# Shaping a nanobody against a Hydrogenophaga tautomerase family protein

The target, a tautomerase family protein from Hydrogenophaga, has the sequence: MPIIKFHVPDHPADDQALAQMADRIHEVCVGALQAQPDAIQLLIVPSRVLCGQPVYIEVLYREQPHRNAPVMAQLMQVLAAQSQAVFGATPRIRCIAVDQRLLHALH

The starting nanobody is: QVQLQESGGGLVQAGGSLRLSCAASGSISSLGLTTWYRQAPGKQREWVATMLSRGKTYYASSVEGRFTLSRDNAKNTVYLQMNSLKPEDTAVYYCNLIYGGFSYWGQGTQVTVSS

The two are predicted to dock like this:
């Protein structure tokens, strides 16, 4: 973790823009969240929006003492900037903390 | 479509060096996010190193200081320089590329480090 999903309606993706977005998000996850580089999962999830904003970003992250409100705001600022740059839309963002003691995972 | 070819594996004495190559071909204009994994017999696949599309690198603690990523953008090829090899580095090494939102894998190359 973190796991980051961009729910995006039909969007032909410029491959270079997607690569630059992935770089920026990976860097903020390692730098600000202190995430392990191999634990970062970033996905574009195609969607059909029936109501709400065109781009919805969901972040699942492991709760840690250093992942406080300023750190999560820094992540959300980067996510919003990347959504605007790549998809031309201000996103709705929800960051959901997971207690590691309750997390079951396979690698 | 994109194809990956790993090469450069082999048998080496402990303390020796090898350089692995991961060459990308097909419908590709630049290298995306590239990751090396390894898998020893009877073990789970293990992350080794990652290079971001802009060249920033990250390493697993078990290889940091001994392994170095580099690339040749003209050849769409990533290299893993493996120095000070140990018997515990013995594994099949796999290259993964994420490009255009898709994941591509090579066939793997065997590295065997004798004590």
């Amino acid at each position: 973790m973190p796991i980051i999903k961009f729910h995006v309606p039909d969007h032909p993706a410029d491959d270079q823009a997607l690569a630059q977005m992935a770089d920026r998000i990976h860097e903020v996850c390692v730098g600000a969240l202190q995430a392990q580089p191999d634990a970062i999962q970033l996905l574009i999830v195609p969607s059909r929006v029936l109501c709400g904003q065109p781009v919805y970003i969901e972040v699942l992250y492991r709760e840690q003492p250093h992942r406080n409100a300023p750190v999560m705001a820094q992540l959300m600022q980067v996510l919003a900037a990347q959504s605007q740059a790549v998809f031309g839309a201000t996103p709705r963002i929800r960051c959901i903390a997971v207690d590691q003691r309750l997390l079951h995972a396979l690698h | 479509q994109v194809q990956l070819q790993e090469s450069g594996g082999g048998l080496v004495q402990a303390g020796g060096s090898l350089r692995l190559s991961c060459a990308a071909s097909g419908s590709i204009s630049s290298l995306g996010l590239t990751t090396w994994y390894r898998q020893a017999p009877g073990k789970q696949r293990e992350w080794v190193a990652t290079m971001l599309s802009r060249g920033k690198t990250y390493y697993a603690s078990s290889v940091e200081g001994r392994f170095t990523l580099s690339r040749d953008n003209a050849k769409n090829t990533v290299y893993l320089q493996m120095n000070s090899l140990k018997p515990e580095d013995t594994a099949v090494y796999y290259c993964n590329l994420i490009y255009g939102g898709f994941s591509y894998w090579g066939q793997g190359t065997q590295v065997t480090v004798s004590s």

Residues are numbered sequentially along each chain, without an antibody numbering scheme. All structures and outcomes here are model predictions, untested by experiment.

The site is largely helical. Target D23, R24, H26 and E27 form a polar, mostly acidic centre, flanked by D15, L18 and A19 on one side and V30, G31, P37 and D38 on the other. At the outset, the binder's CDR2 covers the centre: L52 lies against D23, H26 and E27, S53 and R54 hydrogen-bond to D23, and Y58 rests on H26, V30 and P37. Framework W47 meets target P37 and D38, while Y99 of CDR3 reaches target D15. Each design is compared with the parent sequence, the best found up to that point.

## 1. Design G32→Y/S53→R/Y58→L

If we introduce G32→Y/S53→R/Y58→L, we see looser predicted binding, and the complex cannot be placed reliably. Binder G32 has no stable contact, whereas S53 hydrogen-bonds to target D23 and Y58 covers H26, V30 and P37. Arginine may be too long to replace that serine, despite its complementary charge.

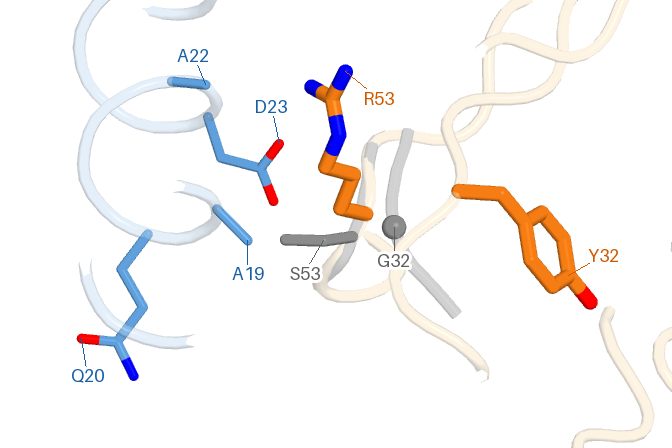
S53→R and G32→Y near target A19, Q20, A22 and D23, with old side chains gray, new ones orange and target residues blue. Here and below, any dashes link polar atoms that lie close in one sampled model; the description keeps to bonds found in a majority of the models.

## 2. Design L52→I/S53→N

The binder is changed by L52→I/S53→N, and predicted binding is impaired. Both edits look conservative, yet no dependable binding mode emerges. Isoleucine branches closer to the backbone and asparagine is longer than serine, so either could disturb the fit around target D23.

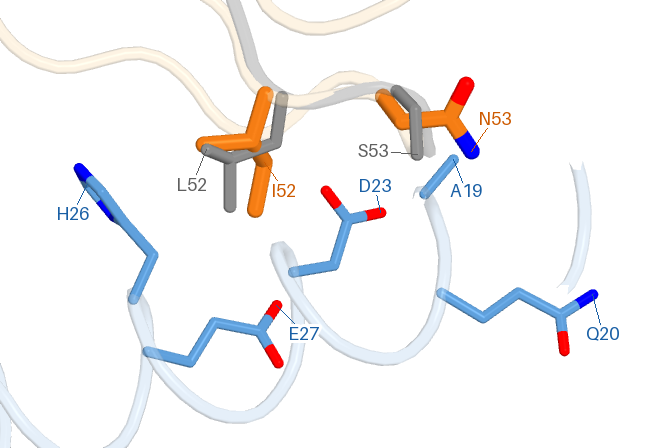
L52→I and S53→N near target D23, H26 and E27.

## 3. Design S53→D/Y58→R

Grafting S53→D/Y58→R onto the parent sequence loosens its predicted grip and leaves its position uncertain. Aspartate would set a negative charge beside target D23, and arginine would replace the ring covering V30 and P37. The starting sequence remains the parent.

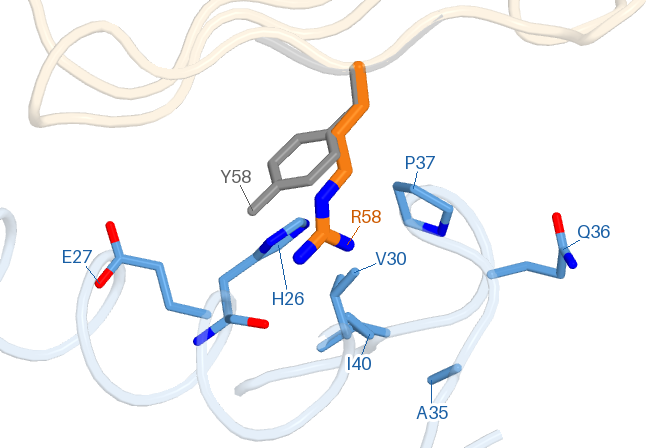
Y58→R laid onto the parent's pose, near target H26, V30 and P37.

## 4. Design L33→R/L52→Y/K56→N

With L33→R/L52→Y/K56→N, predicted binding becomes far tighter. Where L33 has no lasting contact, R33 of CDR1 forms a salt bridge with target D23 and leans on H26. Y52 stays against target H26 and E27 and adds hydrogen bonds to H26, including its backbone. N56 hydrogen-bonds to target E27, which the lysine only grazes.

The binder also shifts. Y58 gains a hydrogen bond to target E27, W47 exchanges D38 for V30, and the backbone bonds from S53 and R54 to D23 disappear. Better pairing with the polar centre probably explains the gain, though no single edit can be credited. This design becomes the parent sequence.

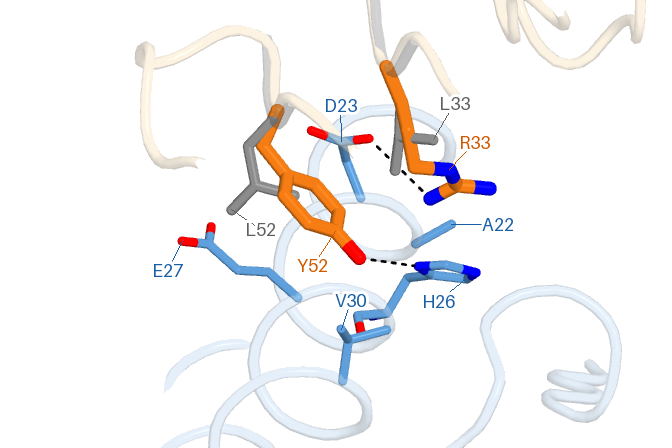
L52→Y and L33→R near target D23, H26 and E27, with the old binder laid onto the new pose.

## 5. Design R33→K/Y58→F/G101→F

The edits R33→K/Y58→F/G101→F bring a large predicted impairment. K33 keeps a backbone hydrogen bond with target D23 but lacks the salt bridge. F58 still covers target V30 and G31 but, having no hydroxyl, loses E27, and W47 leaves V30. The polar losses appear to outweigh the new contacts of F101 with target D15, L18 and A19.

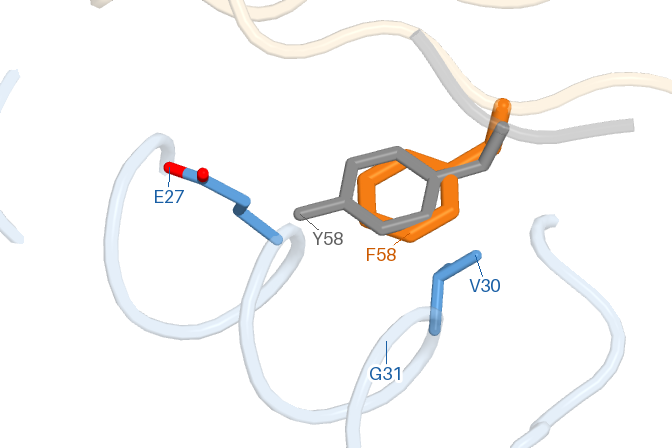
Y58→F beside target E27, V30 and G31.

## 6. Design Y52→T/R54→S/F102→Y

Applying Y52→T/R54→S/F102→Y greatly loosens the modelled grip, and no clear arrangement is found. Threonine is probably too short to reach target H26 as Y52 does, and serine gives up the salt bridge from R54 to E27. Binder F102 has no stable contact to lose.

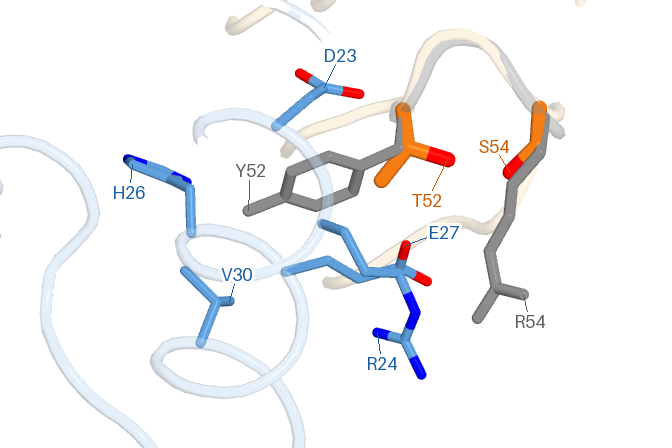
Y52→T and R54→S laid onto the parent's pose, near target R24, H26 and E27.

## 7. Design I28→V/R54→Y

If we introduce I28→V/R54→Y, we see tighter predicted binding. Binder R54 pairs with target E27 but also lies close to the like-charged R24. The neutral Y54 lies along target D23, R24 and E27, hydrogen-bonding to E27 and the D23 backbone. Binder Y52 also settles against D23, and S53 regains its backbone bond there.

Position 28 makes no stable contact in either form, so the tyrosine is the likelier cause, perhaps by relieving repulsion while keeping hold of E27. Both edits enter the parent sequence.

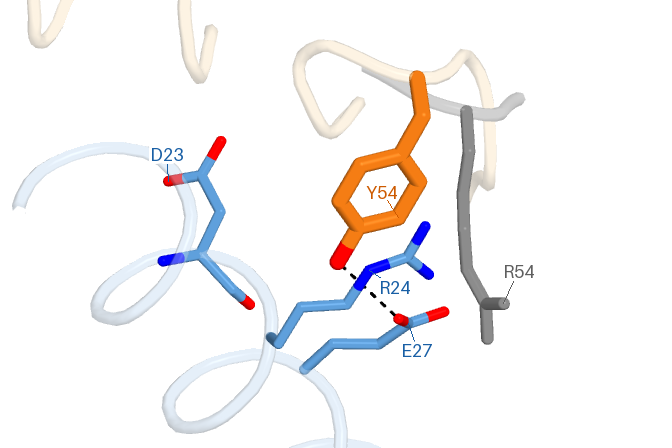
R54→Y beside target D23, R24 and E27.

## 8. Design R33→Y/T50→I/S53→H

The binder is changed by R33→Y/T50→I/S53→H, and predicted binding suffers badly. Its placement is unresolved, plausibly because the R33 salt bridge and the small S53 hydroxyl, both directed at target D23, go together. Binder T50 only brushes target P37.

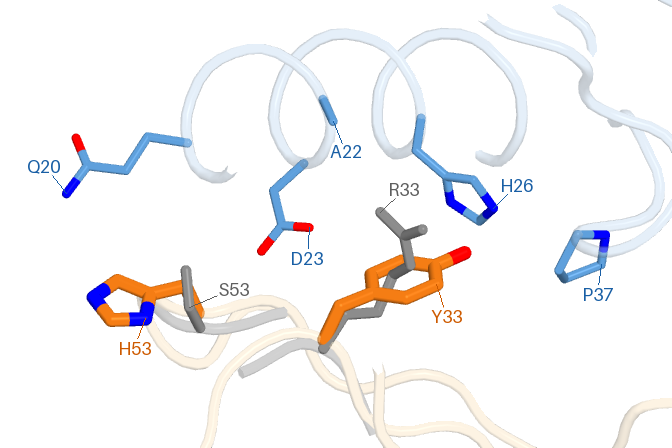
R33→Y and S53→H laid onto the parent's pose, near target D23 and H26.

## 9. Design R33→F/T50→S/Y54→A

Grafting R33→F/T50→S/Y54→A onto the parent sequence sharply weakens its predicted grip, with no trustworthy complex. Phenylalanine offers target D23 no charge, and alanine can neither span D23, R24 and E27 nor supply the tyrosine's hydroxyl.

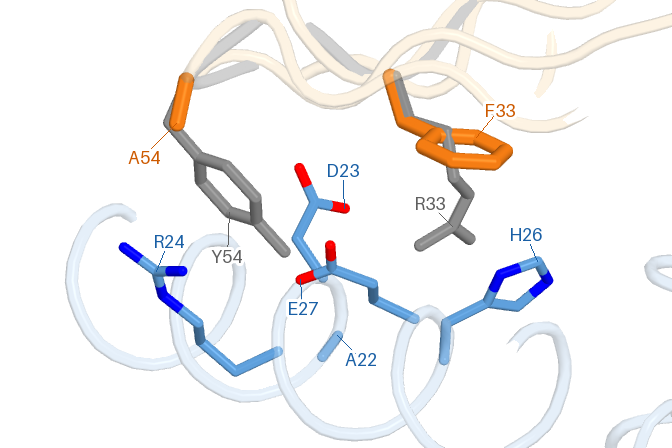
R33→F and Y54→A laid onto the parent's pose, near target D23, R24 and E27.

## 10. Design Y52→D/Y58→F

With Y52→D/Y58→F, binding is predicted to be far looser, and the binder finds no definite position. Aspartate would put a negative charge near target D23 and E27 in place of the ring bonded to H26. Phenylalanine again removes a hydroxyl that serves E27.

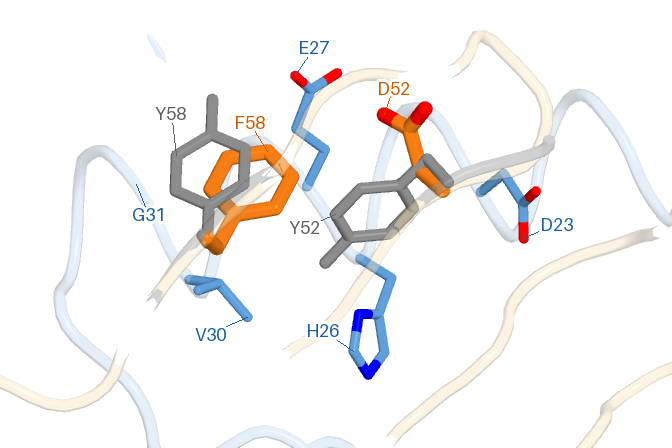
Y52→D and Y58→F laid onto the parent's pose, near target D23, H26, E27 and V30.

## 11. Design Y52→D/N56→D/Y58→D

The edits Y52→D/N56→D/Y58→D severely impair predicted binding. All three parent residues touch target E27, with N56 and Y58 hydrogen-bonding to it. Surrounding that glutamate with carboxylates should be repulsive, which may be why no reliable structure results.

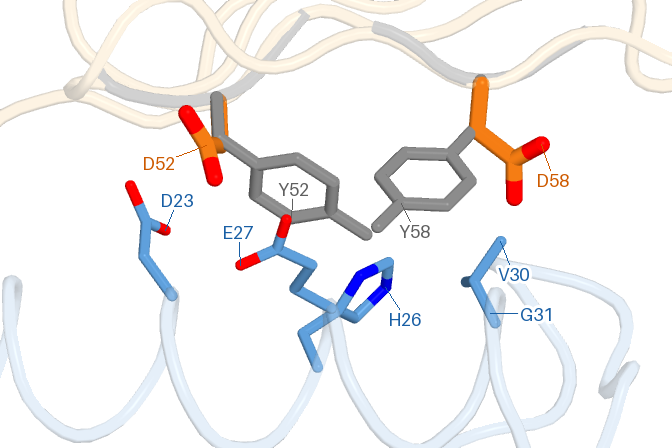
Y52→D and Y58→D laid onto the parent's pose, near target D23, E27 and V30.

## 12. Design Y52→R/Y58→Q

Applying Y52→R/Y58→Q greatly loosens the modelled grip, although the new contacts look reasonable. R52 forms a salt bridge with target D23 and still hydrogen-bonds to H26. Q58 bonds to the E27 backbone and touches V30, but loses G31. The contacts do not readily explain so large a decline; flexible side chains may simply fit less well than rings.

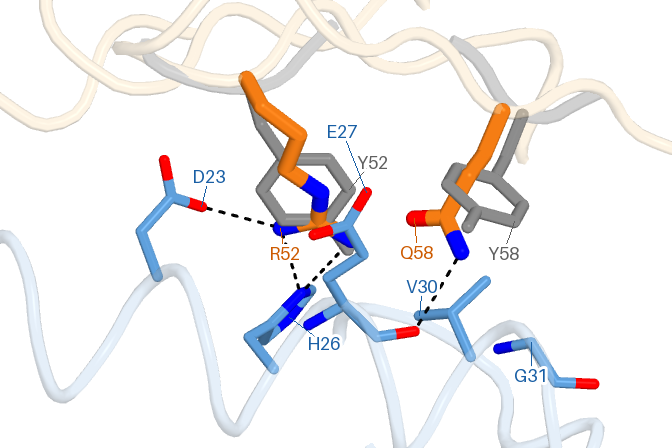
Y52→R and Y58→Q beside target D23, H26, E27 and V30.

## 13. Design T50→W/Y52→S/Y54→D

If we introduce T50→W/Y52→S/Y54→D, we see much looser predicted binding and an ill-defined complex. The edits strip two rings from the polar centre and bring an acid towards target D23 and E27. Tryptophan may also crowd the space near P37.

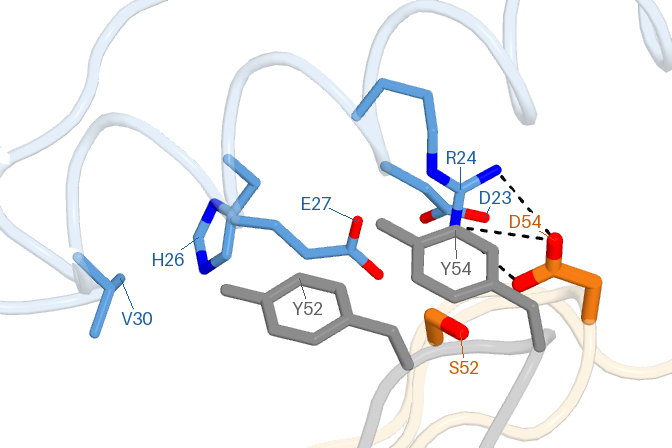
Y54→D and Y52→S near target D23, R24, H26 and E27.

## 14. Design R33→T/T50→W/Y52→H

The binder is changed by R33→T/T50→W/Y52→H, and a large impairment is predicted, again without a settled pose. Threonine cannot form the salt bridge to target D23. Histidine keeps a polar ring but may fall short of target H26, and the bulky W50 is a further suspect.

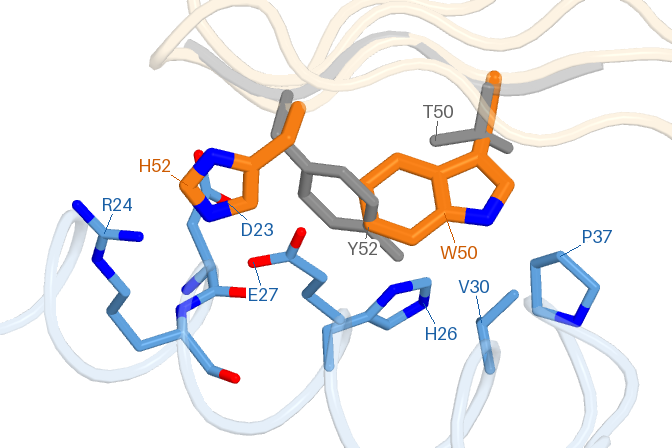
Y52→H and T50→W laid onto the parent's pose, near target H26, E27 and P37.

## 15. Design Y52→F/Y58→R

Grafting Y52→F/Y58→R onto the parent sequence loosens its predicted grip considerably. F52 still lies against target D23, H26 and E27 but cannot hydrogen-bond to H26. R58 gains a salt bridge with E27 and keeps V30, while losing G31. Apparently an added charge pair does not make up for the two tyrosines.

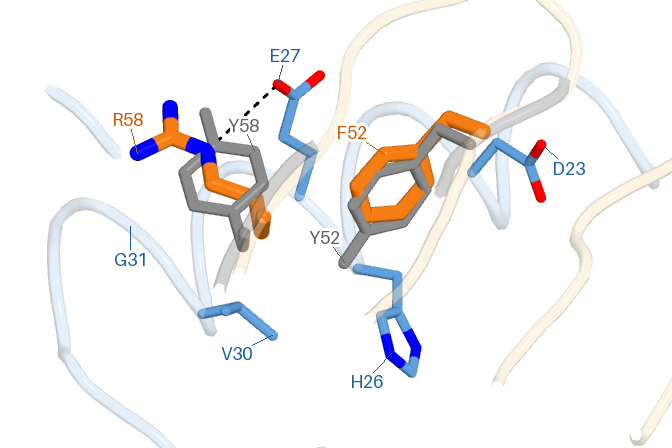
Y52→F and Y58→R beside target H26, E27, V30 and G31.

## 16. Design Y52→L/Y54→S/N56→K

With Y52→L/Y54→S/N56→K, predicted binding is far looser. L52 loses target E27 and the hydrogen bond to H26, S54 has only a backbone bond to D23, and K56 scarcely reaches E27.

The binder shifts, with W47 returning to target D38 and Y58 to H26, much as at the start. Although R33 gains a hydrogen bond to H26, its salt bridge with D23 breaks, as does one from framework R45 to D38. Keeping R33 thus seems insufficient without support from CDR2.

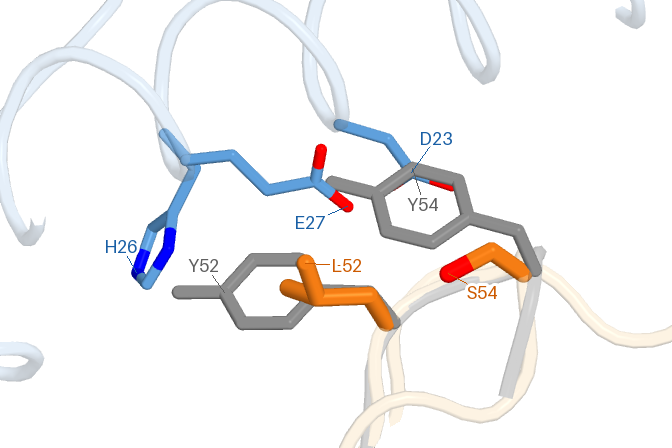
Y52→L and Y54→S near target D23, H26 and E27, with the old binder laid onto the new pose.

## 17. Design L31→A/G101→L/F102→R

The edits L31→A/G101→L/F102→R enhance predicted binding. Where glycine makes no stable contact, L101 of CDR3 settles against target D15, L18 and A19, a partly nonpolar patch suited to leucine. Positions 31 and 102 have no lasting contact before or after, and S53 loses its backbone bond to D23.

L101 is the probable contributor, though it is not isolated. F101 reaches the same patch in design 5, but alongside losses at the polar centre that are avoided here. All three edits are kept.

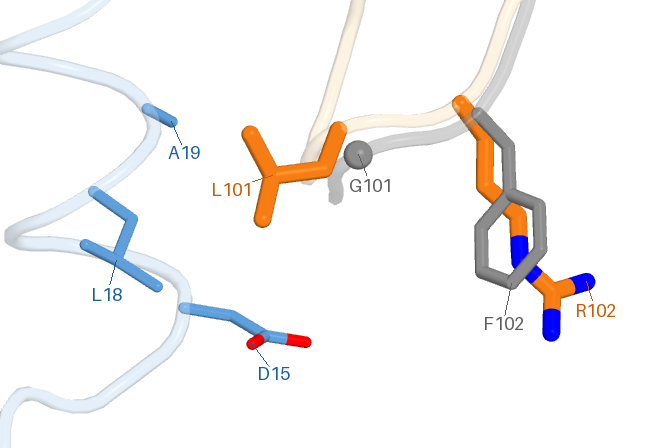
G101→L and F102→R, with target D15, L18 and A19.

## What the target favors

Design 17 is the best overall and is predicted to bind far better than the start, with a confidently modelled interface. It carries I28→V/L31→A/L33→R/L52→Y/R54→Y/K56→N/G101→L/F102→R.

Its sequence is: QVQLQESGGGLVQAGGSLRLSCAASGSVSSAGRTTWYRQAPGKQREWVATMYSYGNTYYASSVEGRFTLSRDNAKNTVYLQMNSLKPEDTAVYYCNLIYGLRSYWGQGTQVTVSS

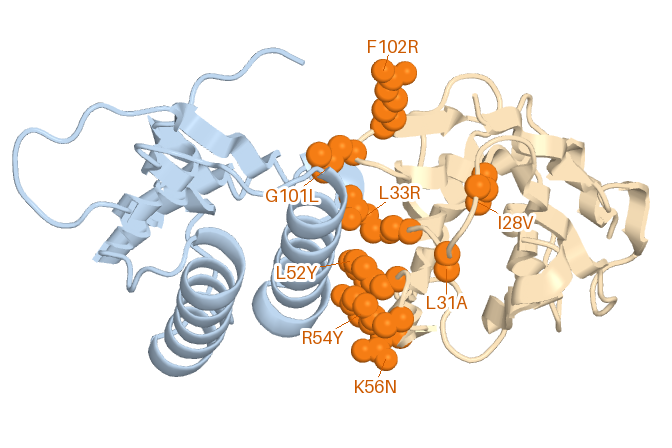
The final complex, with the target pale blue, the binder pale orange and side chains that differ from the start as orange spheres.

The predictions favor a binder organized around target D23, H26 and E27. D23 is best met by arginine at binder position 33 and a small serine at 53. Tyrosines at 52, 54 and 58 supply both broad contact and hydrogen bonds, the first to H26 and the others to E27, which N56 also engages. At the margins, framework W47 covers target V30 and P37, Y37 and R45 meet D38, and leucine at 101 suits the patch around L18 and A19.

The predictions disfavor acids near target D23 and E27, larger residues at binder position 53, replacing R33, and removing the tyrosines' rings or hydroxyls. Since edits always come in groups, these preferences are inferences. Positive charge alone does not appear to satisfy this acidic site: across CDR2, the favored side chains are neutral ones that both cover the helix and hydrogen-bond to it.